# Fitting a minibinder to a helical surface of a TNase-like protein

A surface rich in alanine poses a chemical problem: it is nonpolar, yet its short side chains give a partner little to grip. The site considered here, on a TNase-like domain-containing protein from Hyphomicrobiales, combines such a helix with a neighbouring helix and loops bearing acidic residues.

Target sequence: MFRFYSYSRRMDRLLFLFAAVLLQPCPAALAEPLPGPVPAVVDRIVDGDTIAVRARIWPGQEVRVLVRVRGIDAPERRGRCEGERGLAARAAAAMATALADGGVTLLRVEPDKYGGRVIADVRLGDGGDLASLLLAMRAVRPYHGGVRTSWCAPG

Starting minibinder, 73 residues: DRLERELEAMRYLVDLDDDDFRSYASFFRERLRRRGGGRDRAFEKFLDLLFKLKNKKERREAFRRFEKRMRSR

The predicted pose of the binder on its target:
């Protein structure tokens, strides 16, 4: 007469399942965006689409991080032509006037391709969107990835 | 800290060419007006002065004097 014996297999499965749970990557390793709101104070303007902030990620805790503003591209300060460099000065002025209040809120914070920088929506103290304001000032161009359009005049 | 950011914004503005100055200073003036407050009123009045000046050199010179006054408060 044949008898089942499977108790040892059930214990082995439980130990295996416990080990598999311990080996799973933590949520931070999955690089999920932080939805925010994340309060921050602007330390300095890097250029027309990038700012340095102190972000309050936890009560009493701040991190210093560079924030690239989602959805826009700004002329480079060290651009290839005098036209681009002049437009970069204008974009920096637009950013400075937009951020004179100093306080911002970060939303949908995600790591950038390079470490030490994040991509985020930036909400102003009045509730407005920084990217939308800079676009309305014609200081920057829309950008959603891919190859940047030149800021230099054709020819 | 807020004073320094407002002065930095003004420094960027006075370094612009005339057309860009008029456009962007108008945005800045409106943002200051909406906030209100005594210091913001002083910046508004100073922007009104800058709009009457004829060139970048005059605006830069006026800003140096304004900056010194604001920092001495």
């Amino acid at each position: 007469m044949f008898r089942f014996y499977s108790y040892s297999r059930r214990m082995d499965r439980l130990l295996f399942l416990f080990a598999a749970v311990l080996l799973q990557p933590c949520p931070a390793a999955l690089a999920e965006p932080l939805p925010g709101p994340v309060p921050a104070v602007v330390d300095r303007i890097v250029d027309g689409d990038t700012i340095a902030v102190r972000a309050r990620i936890w009560p009493g805790q701040e991190v210093r991080v560079l924030v690239r503003v989602r959805g826009i591209d700004a002329p480079e300060r060290r651009g290839r032509c005098e036209g681009e460099r002049g437009l970069a000065a204008r974009a920096a002025a637009a950013m400075a006037t937009a951020l004179a209040d100093g306080g911002v809120t970060l939303l949908r914070v995600e790591p950038d391709k390079y470490g030490g920088r994040v991509i985020a929506d930036v909400r102003l103290g009045d509730g407005g969107d920084l990217a939308s304001l800079l676009l309305a000032m014609r200081a920057v161009r829309p950008y959603h990835g891919g190859v940047r359009t030149s800021w230099c005049a054709p020819g | 800290d807020r004073l320094e950011r407002e002065l930095e914004a003004m420094r960027y503005l006075v370094d612009l060419d005339d057309d860009d100055f008029r456009s962007y200073a108008s945005f800045f003036r409106e943002r200051l007006r909406r906030r209100g407050g005594g210091r913001d009123r002083a910046f508004e009045k100073f922007l009104d002065l800058l709009f009457k000046l004829k060139n970048k050199k005059e605006r830069r010179e006026a800003f140096r004097r304004f900056e010194k006054r604001m920092r001495s408060r």

All structures described here, like every gain, loss or unchanged result, are computational estimates rather than measurements.

At the outset, binder helix 1 lays A9, Y12 and L13 against target A92, A93, A96 and T97. Binder helix 2 adds the rings of Y24, F27 and F28, while its D20, R31 and R35 form salt bridges with target R90, D126 and D101, respectively. Each variant is made from the current lead, the best design so far.

## R5K/F28K

Consider R5K/F28K. It is predicted to hurt binding greatly. Binder K5 trades hydrogen bonds to the backbone of target A100 and D101 for one to that of V42. Binder K28 keeps target T97 but loses A100, and binder A9 and L13 both lose T97. A charge amid nonpolar packing is a plausible cause, although the two replacements are not separated.

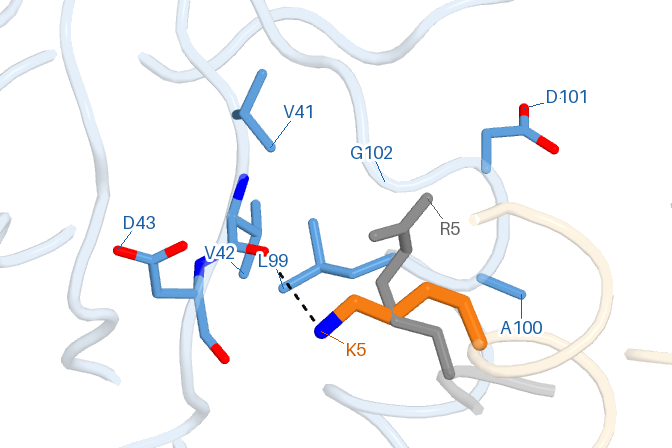
R5K near target V42, A100 and D101, with the old side chain gray, the new one orange and target residues blue. In every panel, a dashed line is a polar contact in that particular model; only those that persist from model to model count as bonds in the text.

## D20N/R35L

With D20N/R35L, binding is expected to decrease relative to the current lead. Binder N20 still hydrogen-bonds to target R90, and binder L35 rests against target A100 and D101, but neither neutral side chain can form a salt bridge. Losing both ion pairs may outweigh the packing gained nearby.

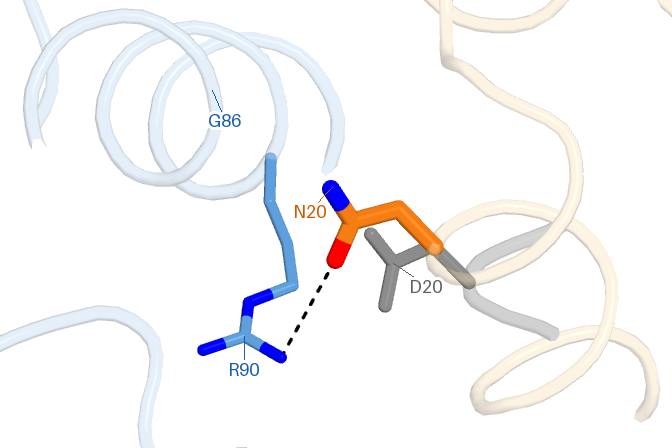
D20N with target G86 and R90.

## Y12K

Built from the current lead, Y12K is predicted to be the stronger binder. Lysine covers target A92, A93 and A96 as tyrosine does, but gives up a hydrogen bond to target R77. These contacts do not explain the gain; perhaps a flexible chain fits the alanines more comfortably than a rigid ring. Y12K is carried forward.

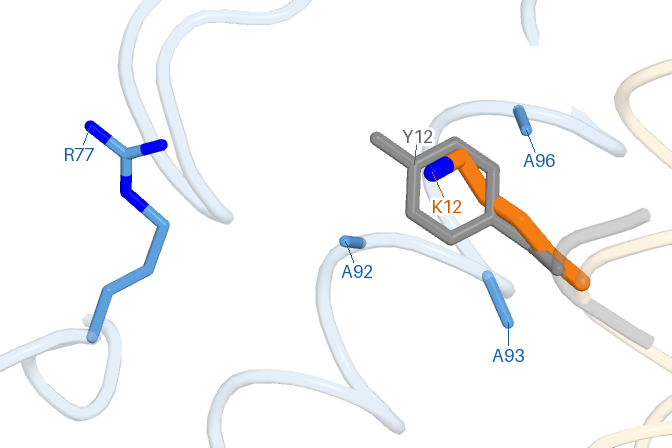
Y12K with target R77, A92, A93 and A96.

## R65A

Take R65A. It leaves predicted binding about the same. This position lies in binder helix 4, where neither arginine nor alanine makes lasting contact with the target. The current lead keeps R65.

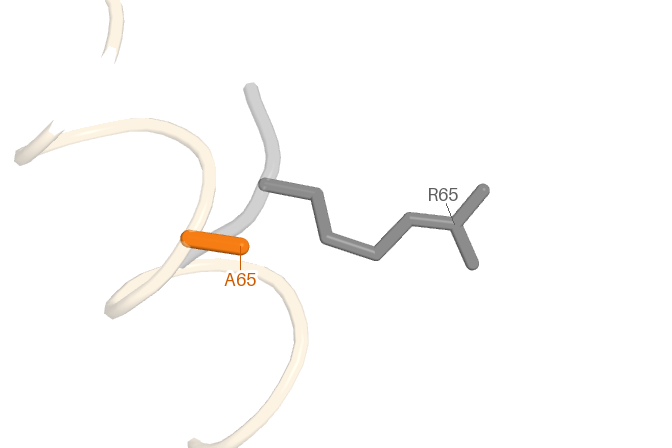
R65A, with no target residue near enough to draw.

## L13N/F27L

Once L13N/F27L is introduced, binding is expected to fall sharply. In the current lead, L13 meets target T97, and F27 meets target L133 and M137. The variant cannot be placed reliably on the target, so its contacts are unknown. Making one nonpolar side chain polar while shrinking another may loosen both binder helices at once.

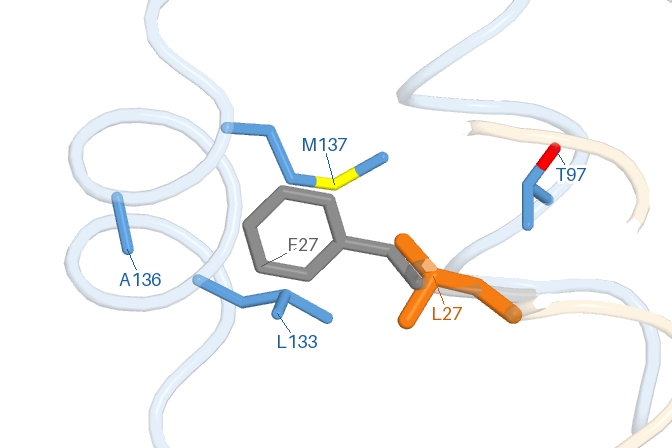
F27L with target T97, L133, A136 and M137.

## E6K/Y24I

The E6K/Y24I variant is modelled as a stronger binder than the current lead. Binder I24 gives up tyrosine's hydrogen bonds to target R90 and the M137 backbone, along with its contact with A139, but keeps packing against R90, A94 and M137 and adds A93. Nearby, binder S23 gains a hydrogen bond to target R90, and binder F27 reaches target A136.

Binder position 6 only grazes the target before and after, though lysine may be more welcome than glutamate near acidic target D101. Either replacement could account for the gain, and both are carried forward.

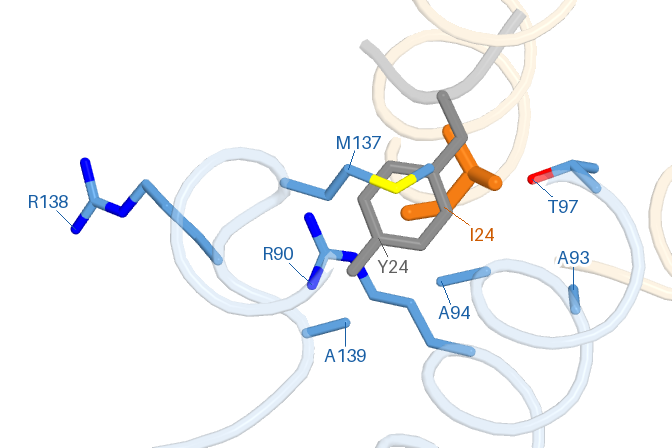
Y24I with target R90, A93, A94 and M137.

## R31W

Consider R31W. It is predicted to hurt binding. From binder helix 2, arginine donates a hydrogen bond to the backbone of target A98 and pairs with D126. Tryptophan instead lies against target A100 and D101, which appears to be poor compensation for those polar links.

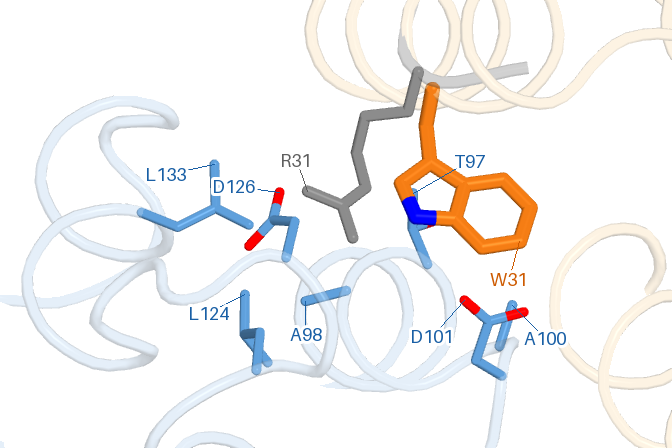
R31W with target A98, A100, D101 and D126.

## R5K/A9F

With R5K/A9F, binding is expected to drop far below that of the current lead. Beforehand, binder R5 touches target A100 and G102, and binder A9 sits against target A96 and T97. No dependable arrangement emerges for the variant. Phenylalanine may be too bulky where the helices meet, but its effect is not isolated.

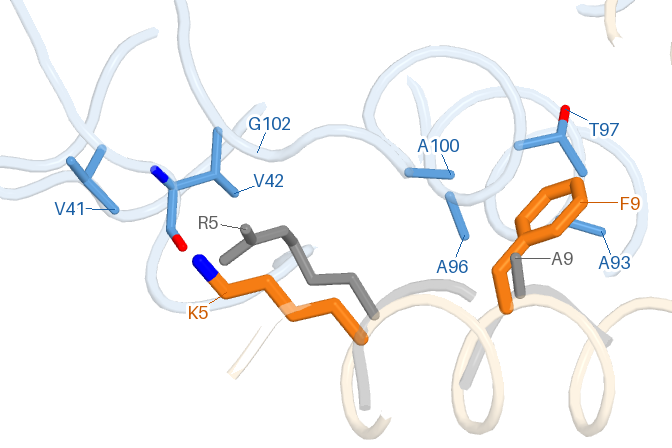
R5K/A9F laid onto the earlier design's pose, near target A96, T97, A100 and G102.

## F27Y

Made from the current lead, F27Y is computed to be neither clearly stronger nor weaker. The ring keeps target M137, picks up L133, and exchanges packing on A136 for a hydrogen bond to its backbone. Binder D40 also comes near the similarly charged target D101, possibly offsetting any benefit. F27 stays.

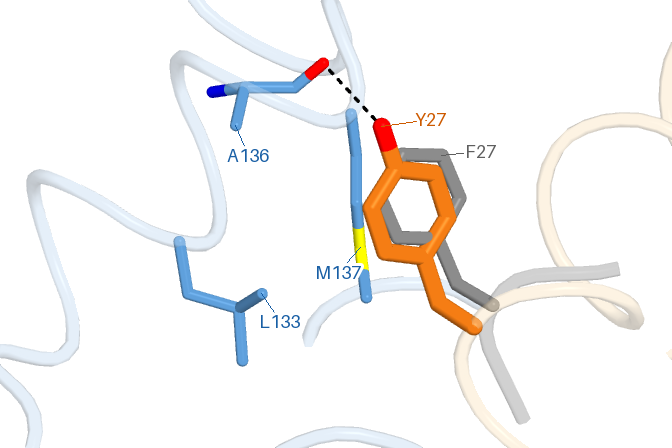
F27Y with target L133, A136 and M137.

## A9S/R31I

Take A9S/R31I. It weakens predicted binding severely. Binder S9 hydrogen-bonds to the backbone of target A96 but loses T97. Binder I31 touches target T97 in place of arginine's links to A98 and D126. Binder L13 and I24 also lose target T97 and M137, respectively, suggesting that polar anchoring and nonpolar packing suffer together.

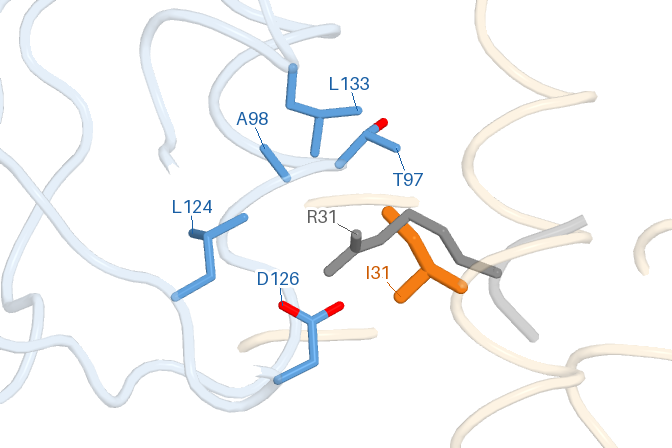
R31I with target T97, A98 and D126.

## R5G

Once R5G is made, binding is expected to stay level with the current lead. Arginine's packing against target A100 and G102 dwindles to a glancing contact with A100. Removing the whole side chain has so little effect that it probably contributes little here. The replacement is not kept.

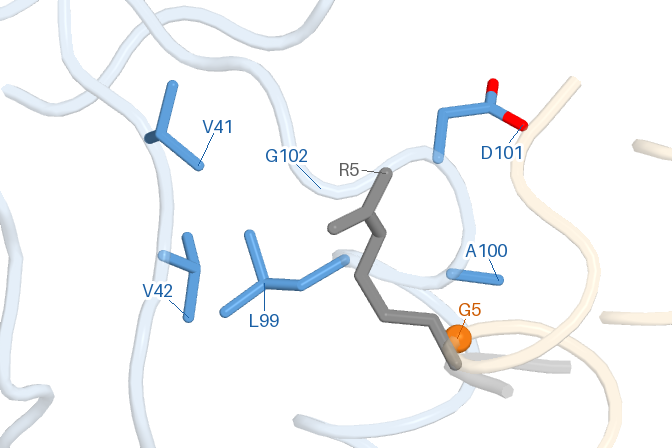
R5G with target A100, D101 and G102.

## D17S

The D17S variant is predicted to bind about as well as the current lead. Neither residue steadily engages the target from this loop between binder helices 1 and 2, which probably makes the charge dispensable. D17 stays.

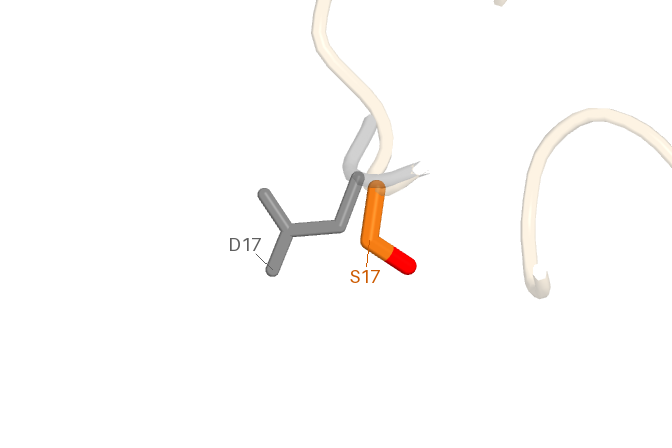
D17S, with no target residue within drawing distance.

## R5S

Consider R5S. It makes no appreciable difference to computed binding. Serine retains contact with target A100 and loses G102, again suggesting that this end of binder helix 1 needs no long, charged side chain. The current lead is unchanged.

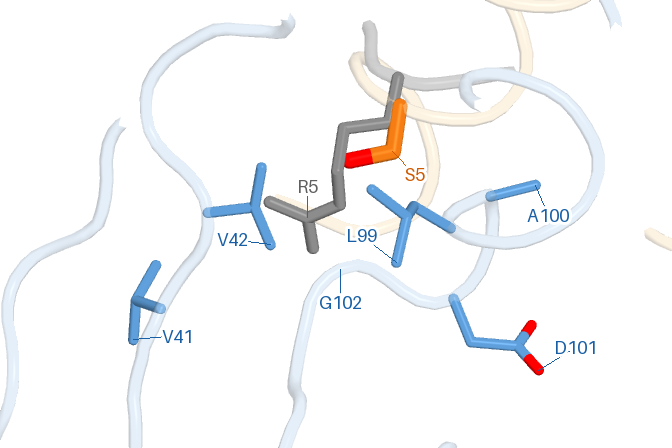
R5S with target V42, A100 and G102.

## S23D

With S23D, binding is expected to hold steady. A hydrogen bond from binder helix 2 to target R90 becomes a salt bridge. Binder D20 already pairs with that arginine, so a second carboxylate may only repay the cost of shedding its water. S23 stays.

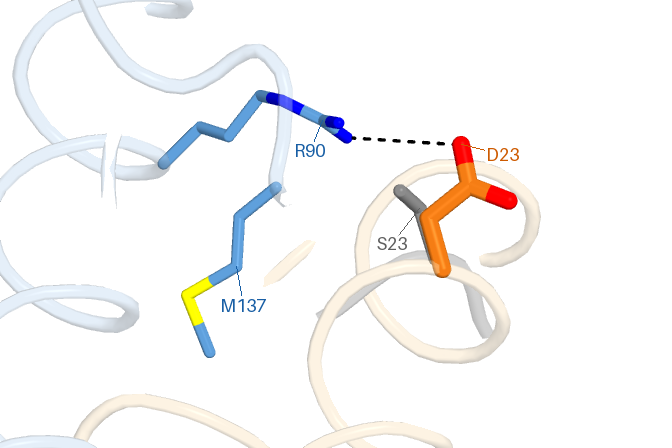
S23D with target R90 and M137.

## R35Q

Built from the current lead, R35Q is modelled as a roughly equal binder. The salt bridge to target D101 becomes a hydrogen bond, and binder F27 loses target A136. A neutral polar partner thus seems sufficient for this aspartate. The current lead keeps R35.

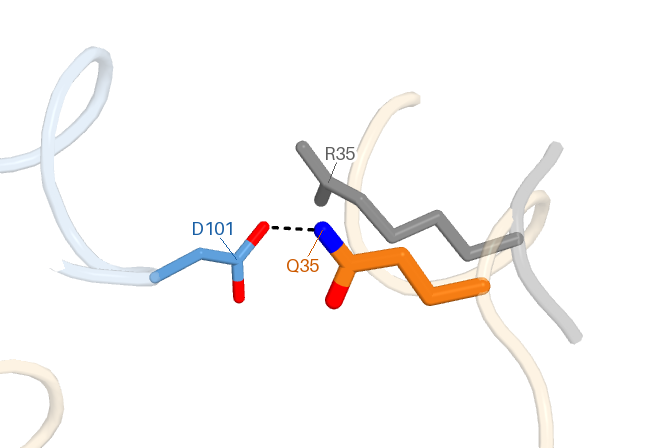
R35Q with target D101.

## K12L

Take K12L. It leaves predicted binding essentially unchanged. Leucine touches only target A93, whereas lysine also spans A92 and A96. The earlier gain at this position therefore seems to owe more to removing tyrosine than to adding a charge. K12 stays.

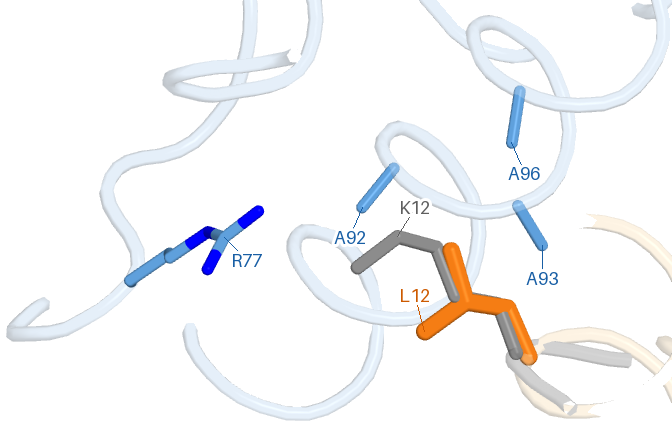
K12L with target R77, A92, A93 and A96.

## R5N/F28I

Once R5N/F28I is introduced, binding is expected to decrease. Binder N5 keeps target A100 but loses G102, while binder I28 keeps target T97 but loses A100. Since position 5 tolerates glycine and serine, the missing phenyl ring is the likelier cause, although F28I is not tested alone.

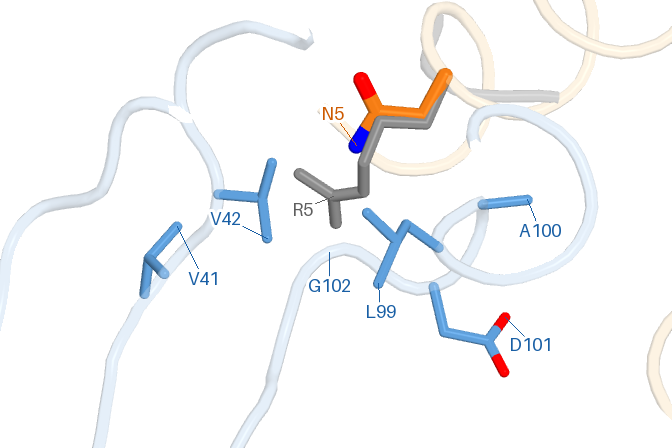
R5N with target A100, D101 and G102.

## A9V/I24Q

Against the current lead, A9V/I24Q is predicted to be the weaker binder. Binder V9 preserves alanine's contacts with target A96 and T97, but binder Q24 retains only target R90, losing A93, A94 and M137. Binder L13, L16 and S23 lose contacts too. A polar amide may suit this nonpolar patch poorly, and valine's extra bulk could also contribute.

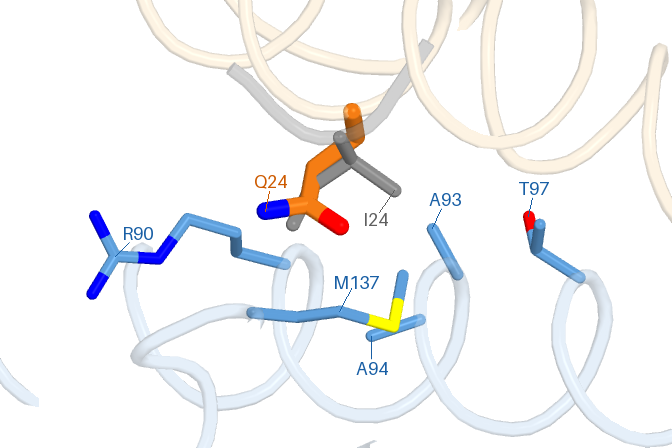
I24Q with target R90, A93, A94 and M137.

## The E6K/Y12K/Y24I design

The best design overall carries E6K/Y12K/Y24I and is predicted to bind far better than the starting design, with a confidently modelled interface.

Final sequence: DRLERKLEAMRKLVDLDDDDFRSIASFFRERLRRRGGGRDRAFEKFLDLLFKLKNKKERREAFRRFEKRMRSR

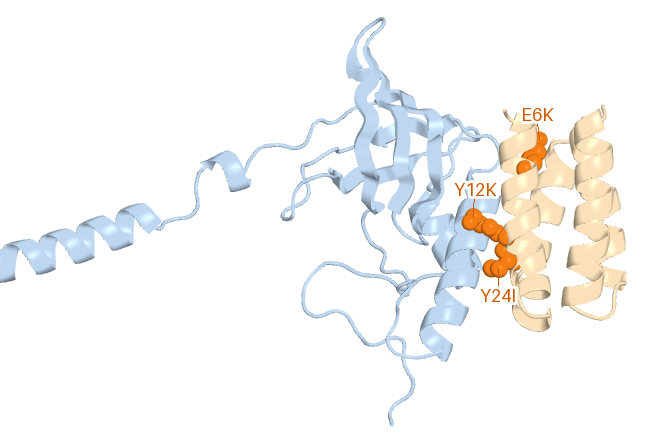
The whole final complex, with the target pale blue, the binder pale orange and side chains that differ from the start as orange spheres.

## What this target wants from a binder

The predictions favor a nonpolar centre over target A93, A94, A96, T97, A100 and M137. The binder supplies it with a small residue at 9, aliphatic side chains at 13, 16 and 24, and aromatic rings at 27 and 28. Most of these preferences are inferred from paired replacements, and that at 16 from contacts alone. At binder position 12, lysine and leucine both appear preferable to tyrosine.

Around this centre, the predictions favor polar partners. Arginine at binder position 31, reaching target D126 and the A98 backbone, is the best supported. Binder D20 and either serine or aspartate at 23 engage target R90, while arginine or glutamine at binder position 35 serves target D101. Binder positions 5, 17 and 65 tolerate the single replacements tried.

The computed results argue against bulk at binder position 9, polar or charged side chains in the nonpolar centre, hydrophobic substitutes for R31, and removing the salt bridges at 20 and 35 together.